The target is a DUF4258 domain-containing protein from Rhizobiaceae. Its binding site spans strands, loops and parts of helices, and mixes hydrophobic side chains with acidic and basic ones. The binder is a nanobody (VHH), numbered sequentially along its chain rather than by an antibody scheme.

Target sequence: MSNVVDFGARESEQPKKMSRGEFQKLVRDFTINGKVQYTRHAKQDHPERKITTTMIRNCLLKGTVIIDPIIDIKGNWKADVHRHGAGQELTVPVAIIWEKHVLVISAM

Starting binder: EVQLVESGGGLVQTGDSLRLSCAASGSVFSINNAAWFRQAPGKQRELVARVDRDGRTGYADFAKVRFTISRDTAKQTVYLQMSSLRPEDTAVYYCAVLFYFLYYWGQGTQVTVSS

Here is the predicted structure of the unmutated complex.
């Protein structure tokens, strides 16, 4: 049996444990299905950095979770997705809003 | 630009402790989202520890027991306390600050642990 969250019948309970691989797969699944939201601060374009939402989505799709996920202050599983060695090295903090979407959080 | 200056590295023996410091200076950054990375010869740079804006910490598996990240926001300084050092901890250690999805890096400090 996989550690993958099954959308539908089990949508009422957030797991009490979360591995890097489980978190990573959830992020990828949500991103593929267009279930990505951004905080107001994460949406801000920083012209000096030239980071686009396309670059962020590519990080979520192709990156890896580099530290064990933790429960954040709001009670959501949170981790950083890091895309290594792809010409553009990004680290994107995200939270999983259980069975709804991935929330991209500004690292400011 | 951001100036991050690491210090505290050196040559030590297996089992020793070592405290790395990182002083942040420059016009634009706080140490609210700080990290330590390391890079051993021939290996990719790997995360050691991080601390976020809320003071929450995270550690790589090899560091969870033996290393402690902390910061002093008044001094704009980040620390890595390393204990029970082993030869496999030999690497250049980099201080880093995350700002809008990109890490800004220090120049690194060499830690060499002899058997």
């Amino acid at each position: 049996m996989s550690n993958v969250v099954d959308f539908g019948a089990r949508e009422s309970e957030q797991p009490k444990k979360m591995s890097r691989g489980e978190f990573q797969k959830l992020v990828r699944d949500f991103t593929i299905n267009g279930k990505v939201q951004y905080t107001r601060h994460a949406k801000q374009d920083h012209p000096e950095r030239k980071i686009t939402t396309t670059m962020i989505r590519n990080c979520l799709l192709k990156g890896t979770v580099i530290i064990d996920p933790i429960i954040d202050i709001k009670g959501n599983w949170k981790a950083d997705v890091h895309r290594h060695g792809a010409g553009q090295e990004l680290t994107v903090p995200v939270a999983i809003i259980w069975e709804k979407h991935v929330l991209v959080i500004s690292a400011m | 630009e951001v100036q991050l200056v690491e210090s505290g590295g050196g040559l030590v023996q297996t089992g020793d402790s070592l405290r790395l410091s990182c002083a942040a200076s420059g016009s634009v950054f706080s140490i609210n989202n700080a990290a330590w990375f390391r890079q051993a010869p021939g290996k990719q740079r790997e995360l050691v520890a991080r601390v976020d804006r809320d003071g929450r910490t995270g550690y790589a598996d090899f560091a969870k027991v033996r290393f402690t990240i902390s910061r002093d926001t008044a001094k704009q300084t980040v620390y890595l306390q390393m204990s029970s050092l082993r030869p496999e901890d030999t690497a250049v250690y980099y201080c880093a600050v995350l700002f809008y999805f990109l890490y800004y890096w220090g120049q690194g400090t060499q830690v060499t642990v002899s058997s």

Each trial mutates the parent, the best design so far. All structures and binding changes come from a model's prediction of each variant's interface, and none is measured.

## Trial 1

F99→R/L102→Q leaves the nanobody a far weaker predicted binder. In the parent's CDR3, F99 rests against target R49 and M108, and L102 against target R49, I51 and L90. Both hydrophobic side chains become polar, and the model cannot place the variant reliably. This trial alone does not separate the two effects.

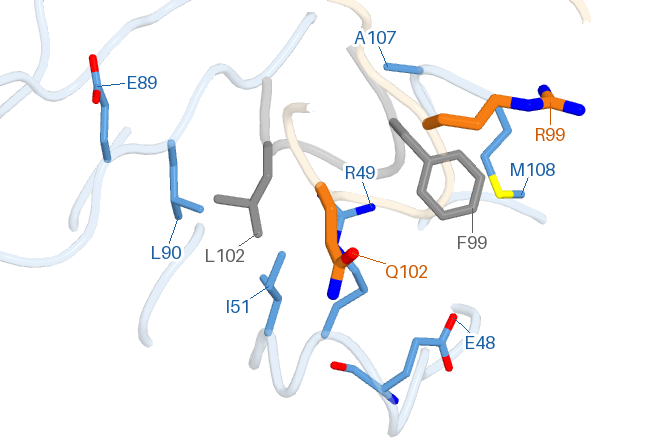
F99→R/L102→Q overlaid on the parent's pose, with old side chains in gray, new ones in orange, and target residues including R49, I51, L90 and M108 in blue. Throughout, dashed lines are the polar contacts of just the one model drawn; the text counts only contacts that most of the models share.

## Trial 2

If the binder is given R53→V/G58→V, it is expected to bind much worse. In CDR2, R53 lies against target M108 and hydrogen-bonds to its backbone, while G58 only grazes target I67. Valine has no side-chain hydrogen-bond donor to offer at 53 and adds branched bulk at 58. Either could matter, but no dependable complex emerges to show which.

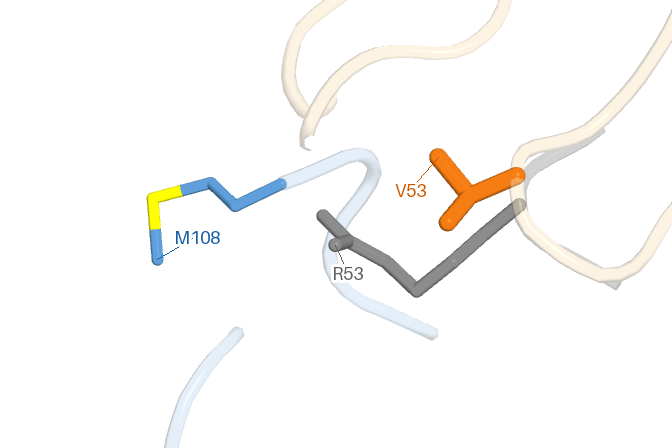
R53→V overlaid on the parent's pose, beside target M108.

## Trial 3

Given D52→S/L98→T, the model expects greatly diminished binding. Binder D52 forms a salt bridge with target K78, and binder L98 sits against target T91 and A107. Serine removes the charge, and threonine is shorter and more polar than leucine. The variant's placement is uncertain, and either loss may contribute.

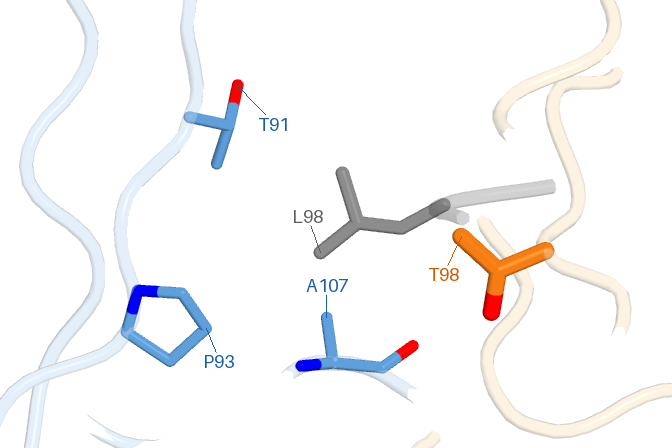
L98→T overlaid on the parent's pose, with target T91, P93 and A107.

## Trial 4

With F99→R alone, predicted affinity worsens sharply. The ring that meets target R49 and M108 gives way to a flexible, positive side chain, and the model settles on no clear binding mode. Lost packing or a like charge near target R49 may be costly in this particular parent. The mutation is enough to produce a drop like that of trial 1, leaving the effect of L102→Q open.

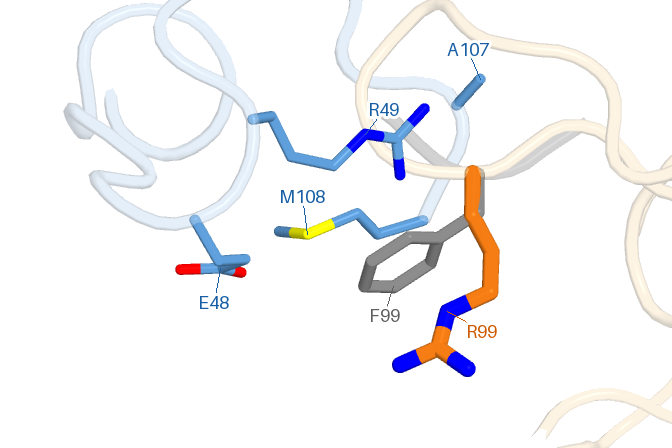
F99→R overlaid on the parent's pose, with target E48, R49, A107 and M108.

## Trial 5

L98→Y/Y103→H greatly weakens modelled binding. Both parent residues touch target T91, and L98 also reaches target A107. Tyrosine may be too bulky at 98, or the smaller, more polar histidine may cover the threonine less well. Without a reliable structure, the two explanations cannot be told apart.

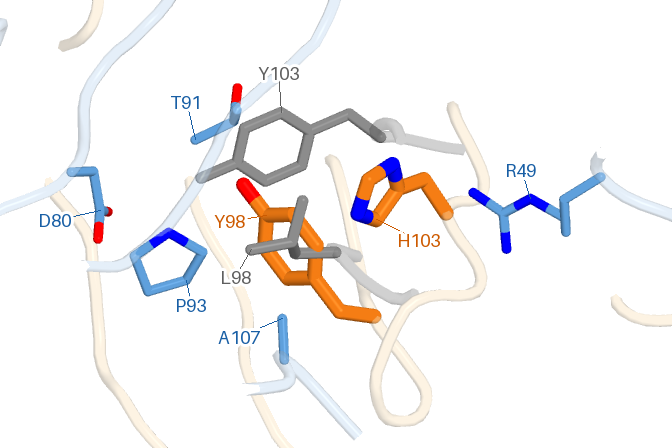
L98→Y/Y103→H overlaid on the parent's pose, near target T91, P93 and A107.

## Trial 6

As for R56→S/F99→G, the binder ends up with far poorer predicted binding. Binder R56 runs along target I70, D72 and I73 and hydrogen-bonds to the backbone of target I71. Serine is probably too short to span that stretch, and glycine removes the ring beside target R49 and M108. CDR2 and CDR3 lose side-chain surface together, and the docking becomes uncertain.

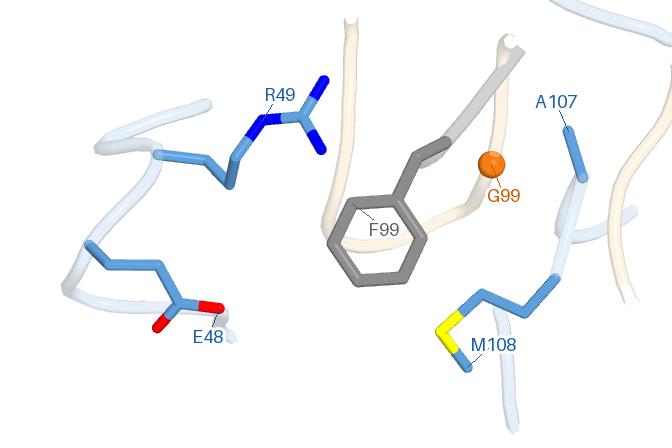
F99→G overlaid on the parent's pose, near target R49, A107 and M108.

## Trial 7

Y100→E makes the nanobody a much weaker binder in the model. The parent's tyrosine nestles against target H46, R49 and I51 and hydrogen-bonds to the backbone of target Q44. Glutamate could in principle pair with the arginine, but no convincing complex results. This suggests that the ring's broad surface and reach matter more here than a complementary charge.

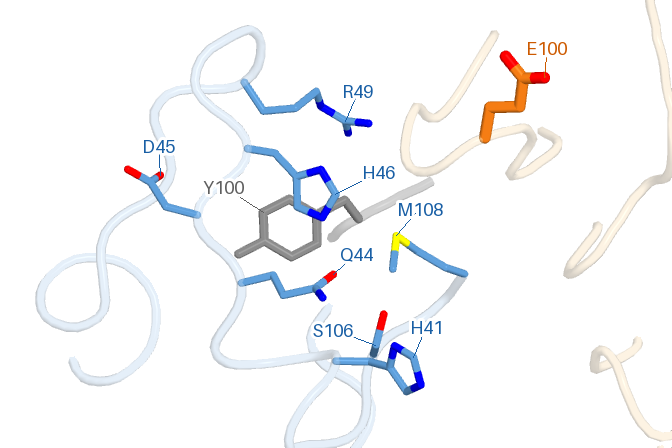
Y100→E overlaid on the parent's pose, near target Q44, D45, H46 and R49.

## Trial 8

If the binder carries Y103→R, it is predicted to bind far worse. Binder Y103 lies against T91 on a target strand, whereas the arginine variant has no well-defined placement. A rigid aromatic ring plausibly covers the threonine better than a flexible, charged chain that prefers water.

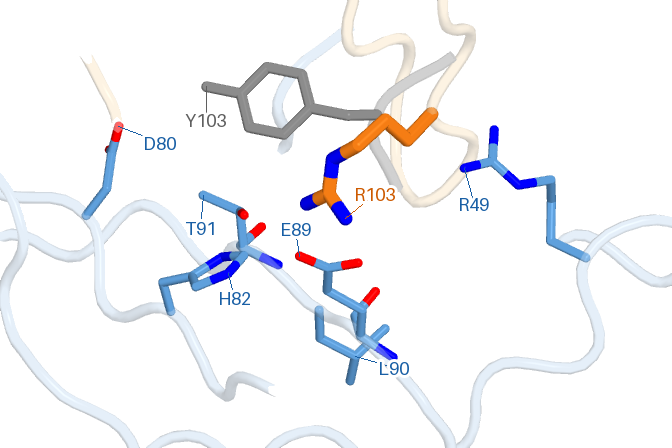
Y103→R overlaid on the parent's pose, near target D80, H82, E89 and T91.

## Trial 9

Given R50→Y/L98→H, the model expects severely reduced binding. Binder R50 contacts target I67 and forms a salt bridge with target D80, which neutral tyrosine cannot preserve. Histidine puts a polar ring where L98 meets target T91 and A107. The complex is not predicted with confidence, and neither mutation can be singled out.

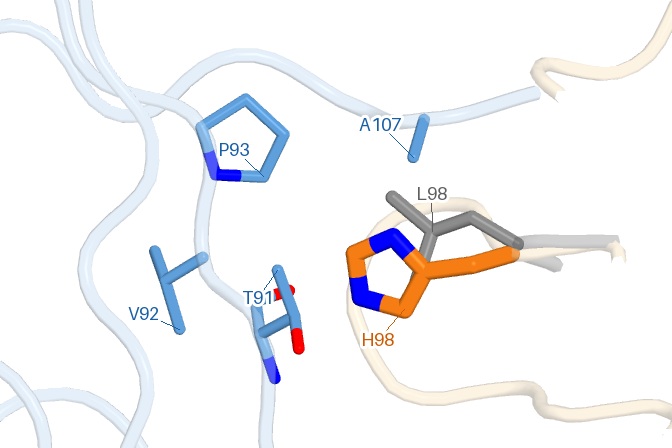
L98→H overlaid on the parent's pose, with target T91, V92, P93 and A107.

## Trial 10

With D52→N, predicted affinity falls steeply. Asparagine keeps nearly the size and shape of aspartate but lacks the charge that pairs with target K78. That so conservative a change leaves no reliable binding mode suggests that the salt bridge itself matters, consistent with the serine variant in trial 3.

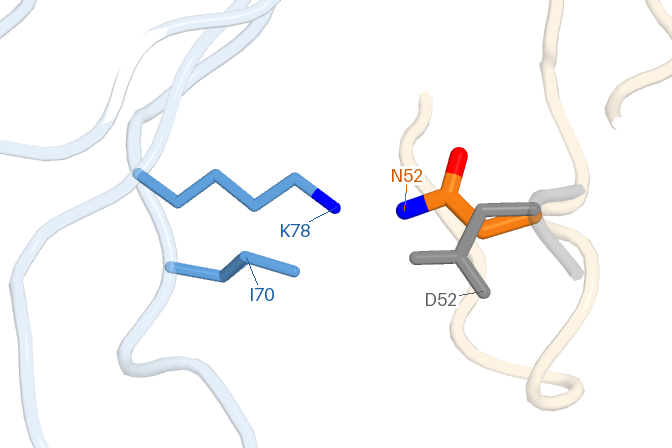
D52→N overlaid on the parent's pose, with target I70 and K78.

## Trial 11

F99→Y/Y103→A severely weakens computed binding. The first mutation adds a hydroxyl to the ring beside target R49 and M108, and the second removes the ring covering target T91. A cost at 103 would agree with trial 8, but the variant's contacts are uncertain and the hydroxyl may also play a part.

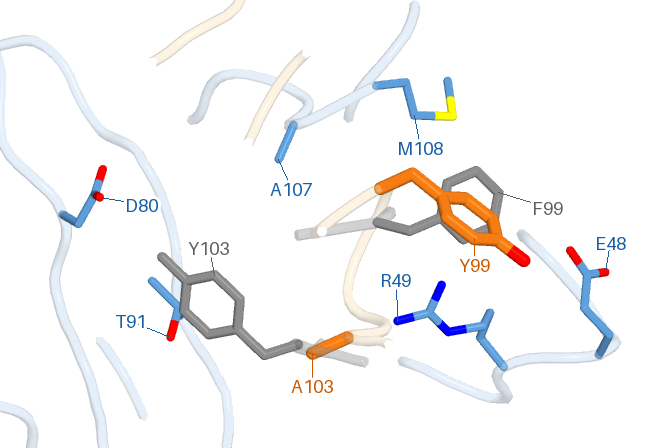
F99→Y/Y103→A overlaid on the parent's pose, near target R49, T91 and M108.

## Trial 12

As for R53→W/F101→E, the nanobody is predicted to bind much worse. Binder F101 occupies a hydrophobic pocket formed by target I51, I56, V92, P93 and V104, and its backbone hydrogen-bonds to that of target T91. Burying glutamate there is probably costly, while tryptophan may not reproduce the hydrogen bond from binder R53 to target M108. The model offers no trustworthy complex, and the starting design remains the parent.

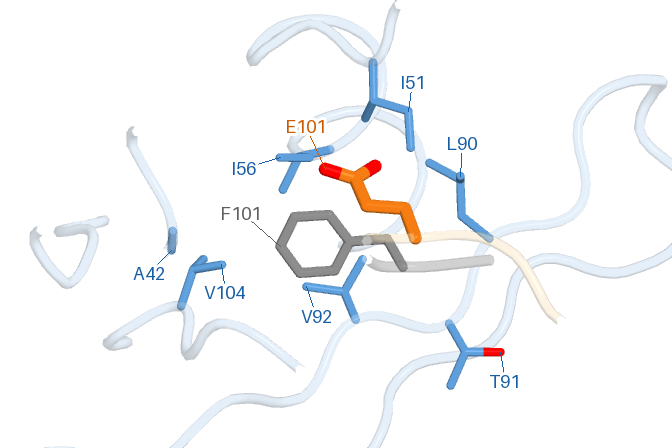
F101→E overlaid on the parent's pose, near target I51, I56, V92 and V104.

## Trial 13

R56→L/F99→R leaves the nanobody a far stronger predicted binder, and the variant becomes the parent. Binder L56 keeps contact with target I70 and D72 but gives up target I73 and the hydrogen bond to target I71. Binder R99 only brushes target A107, without the former packing against target R49 and M108.

Neighbouring residues adjust. Binder D54 now meets target I73, and binder Y100 meets target M108. Y100 loses its hydrogen bond to target Q44, and both Y100 and F101 lose contact with target I51.

This variant differs from that of trial 4 only by R56→L, so leucine is strongly favored when R99 is present. Its compact, nonpolar side chain may suit the strand around target I70 and let the loops settle differently, although the contacts do not explain so large a gain. Whether R99 now helps or is merely tolerated is unknown.

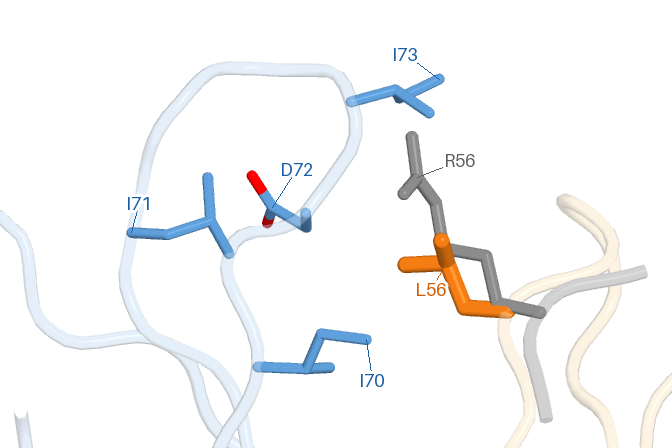
R56→L with target I70, I71, D72 and I73.

## Trial 14

If the new parent is given L98→W/Y100→L, it is expected to bind far worse. In this parent, L98 contacts target T91, P93 and A107, while Y100 contacts target H46 and M108 and shares a backbone hydrogen bond with target A107. Tryptophan may crowd the first site, and leucine may underfill the second. The predicted arrangement is too uncertain to decide.

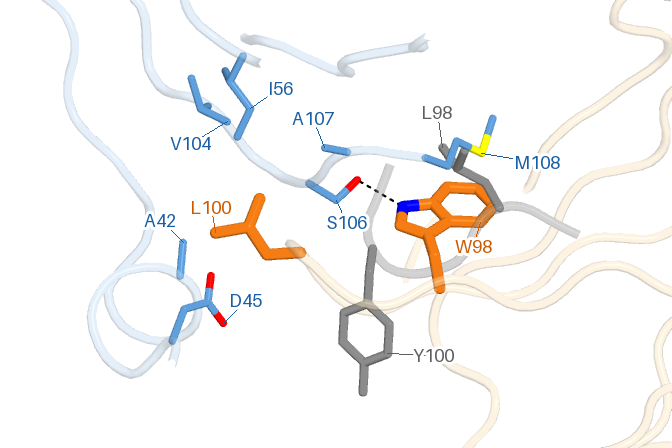
L98→W/Y100→L near target A42, D45, S106, A107 and M108.

## Trial 15

Given L56→W, the model expects greatly diminished binding. Leucine fits against target I70 and D72, whereas the tryptophan variant cannot be positioned with confidence. Hydrophobicity alone therefore seems insufficient at binder position 56, where a large, rigid indole may fit poorly against the strand.

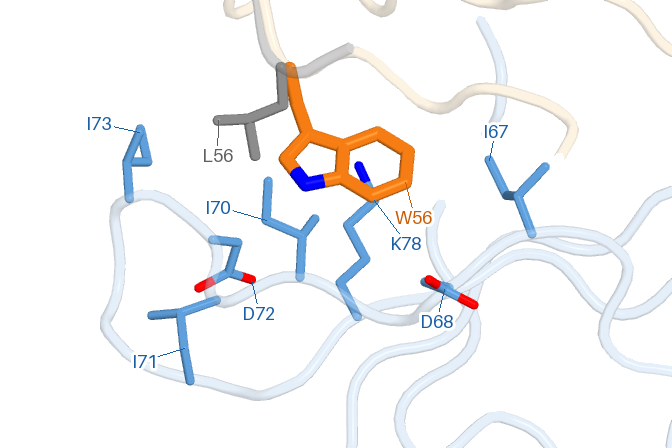
L56→W overlaid on the parent's pose, near target I70, D72, I73 and K78.

## Trial 16

With L102→Q, predicted affinity improves, and the mutation is carried forward. Glutamine retains leucine's contacts with target I51 and L90 but not with target R49. Elsewhere, binder L47 loses contact with target I66. The methylene groups of glutamine may supply enough packing while its amide suits water better, though lost contacts alone do not explain a gain. The same mutation appeared in trial 1 beside F99→R in a different parent, so an unfavorable pair need not rule out its members.

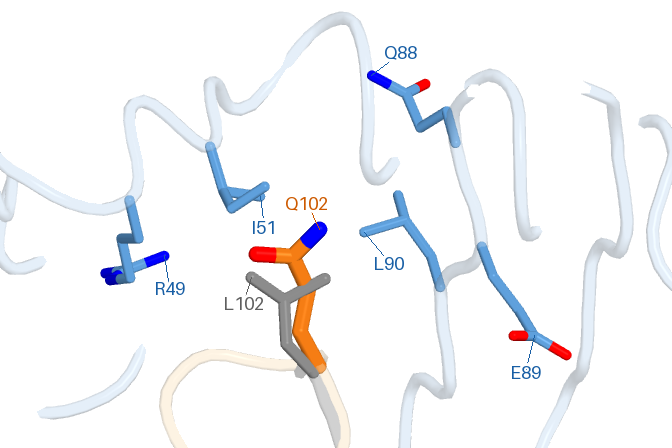
L102→Q with target R49, I51, Q88, E89 and L90.

## Trial 17

F101→G drastically weakens modelled binding. In the parent, the ring is surrounded by target A42, I56, T91, V92, P93 and V104. Glycine would leave this pocket empty, and its flexibility could loosen the backbone hydrogen bond to target T91. No reliable complex is found, which, like trial 12, fits a need for hydrophobic bulk here.

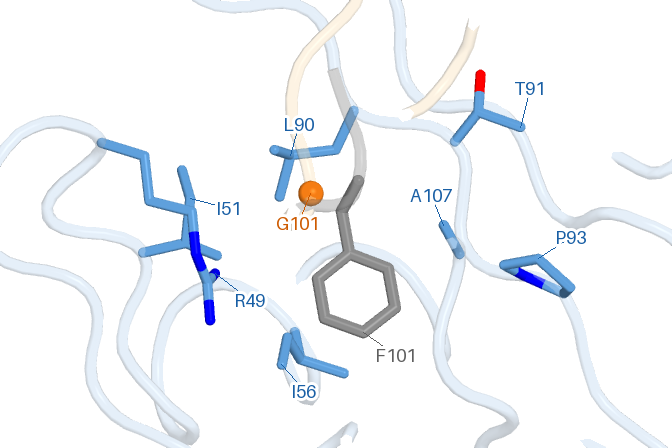
F101→G overlaid on the parent's pose, near target I51, I56, T91 and P93.

## Trial 18

As for N32→F/L98→G, the binder ends up with much poorer predicted binding. N32 in CDR1 makes only glancing contact with target M108, and phenylalanine adds bulk there. Glycine removes the side chain that covers target T91, P93 and A107. The resulting placement is uncertain, and either mutation could be responsible.

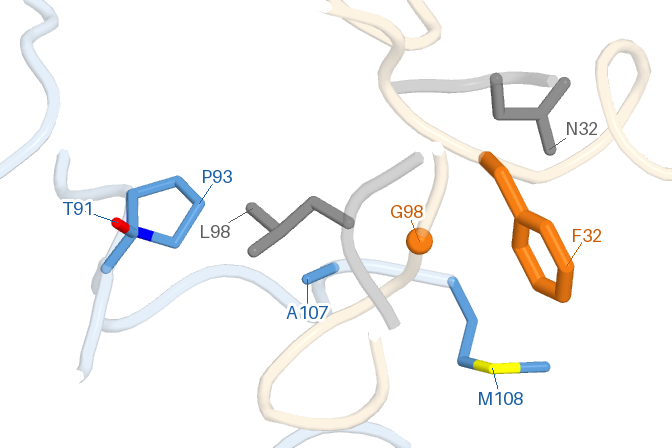
N32→F/L98→G overlaid on the parent's pose, with target T91, P93, A107 and M108.

## Resulting design

The best design is that of trial 16. It carries R56→L/F99→R/L102→Q and is predicted to bind far better than the starting nanobody, with a confidently modelled interface.

Final binder: EVQLVESGGGLVQTGDSLRLSCAASGSVFSINNAAWFRQAPGKQRELVARVDRDGLTGYADFAKVRFTISRDTAKQTVYLQMSSLRPEDTAVYYCAVLRYFQYYWGQGTQVTVSS

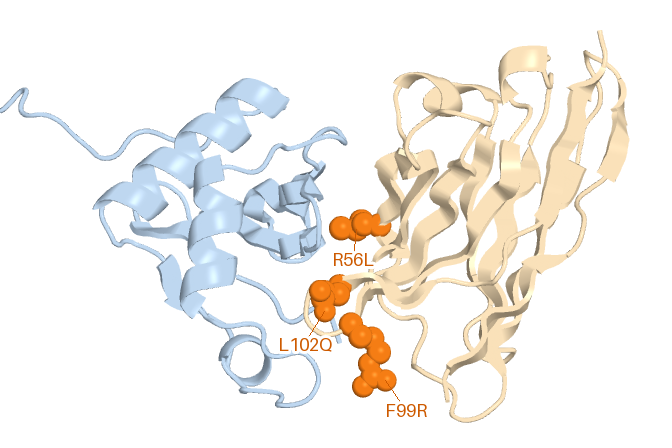
The whole final complex, with the target in pale blue, the binder in pale orange and the side chains changed by R56→L/F99→R/L102→Q as orange spheres.

The predictions favor a CDR3 that brings hydrophobic and aromatic side chains to the target's strands and adjacent loops. F101 fills the pocket around target I56, V92 and V104, Y100 lies against target H46, R49 and M108, and Y103 covers target T91. Single mutations support the importance of all three. A medium-sized aliphatic residue also appears preferable at binder position 98, although every replacement of L98 came with a second mutation.

Around this core, the predictions favor complementary charges, most clearly an acidic residue at binder position 52 facing target K78. Binder R50, D61 and K64 form further salt bridges with target D80, R20 and D68, respectively, and binder R53 hydrogen-bonds to the backbone of target M108, but none of these four is tested alone. Leucine is the preferred residue at binder position 56 alongside R99, and in that setting glutamine is preferred to leucine at 102.

The changes to avoid in the binder, according to the model, are emptying the pocket at 101, replacing the rings at 100 or 103 with charged side chains, neutralizing D52, enlarging L56 to tryptophan, and introducing R99 while position 56 is still arginine.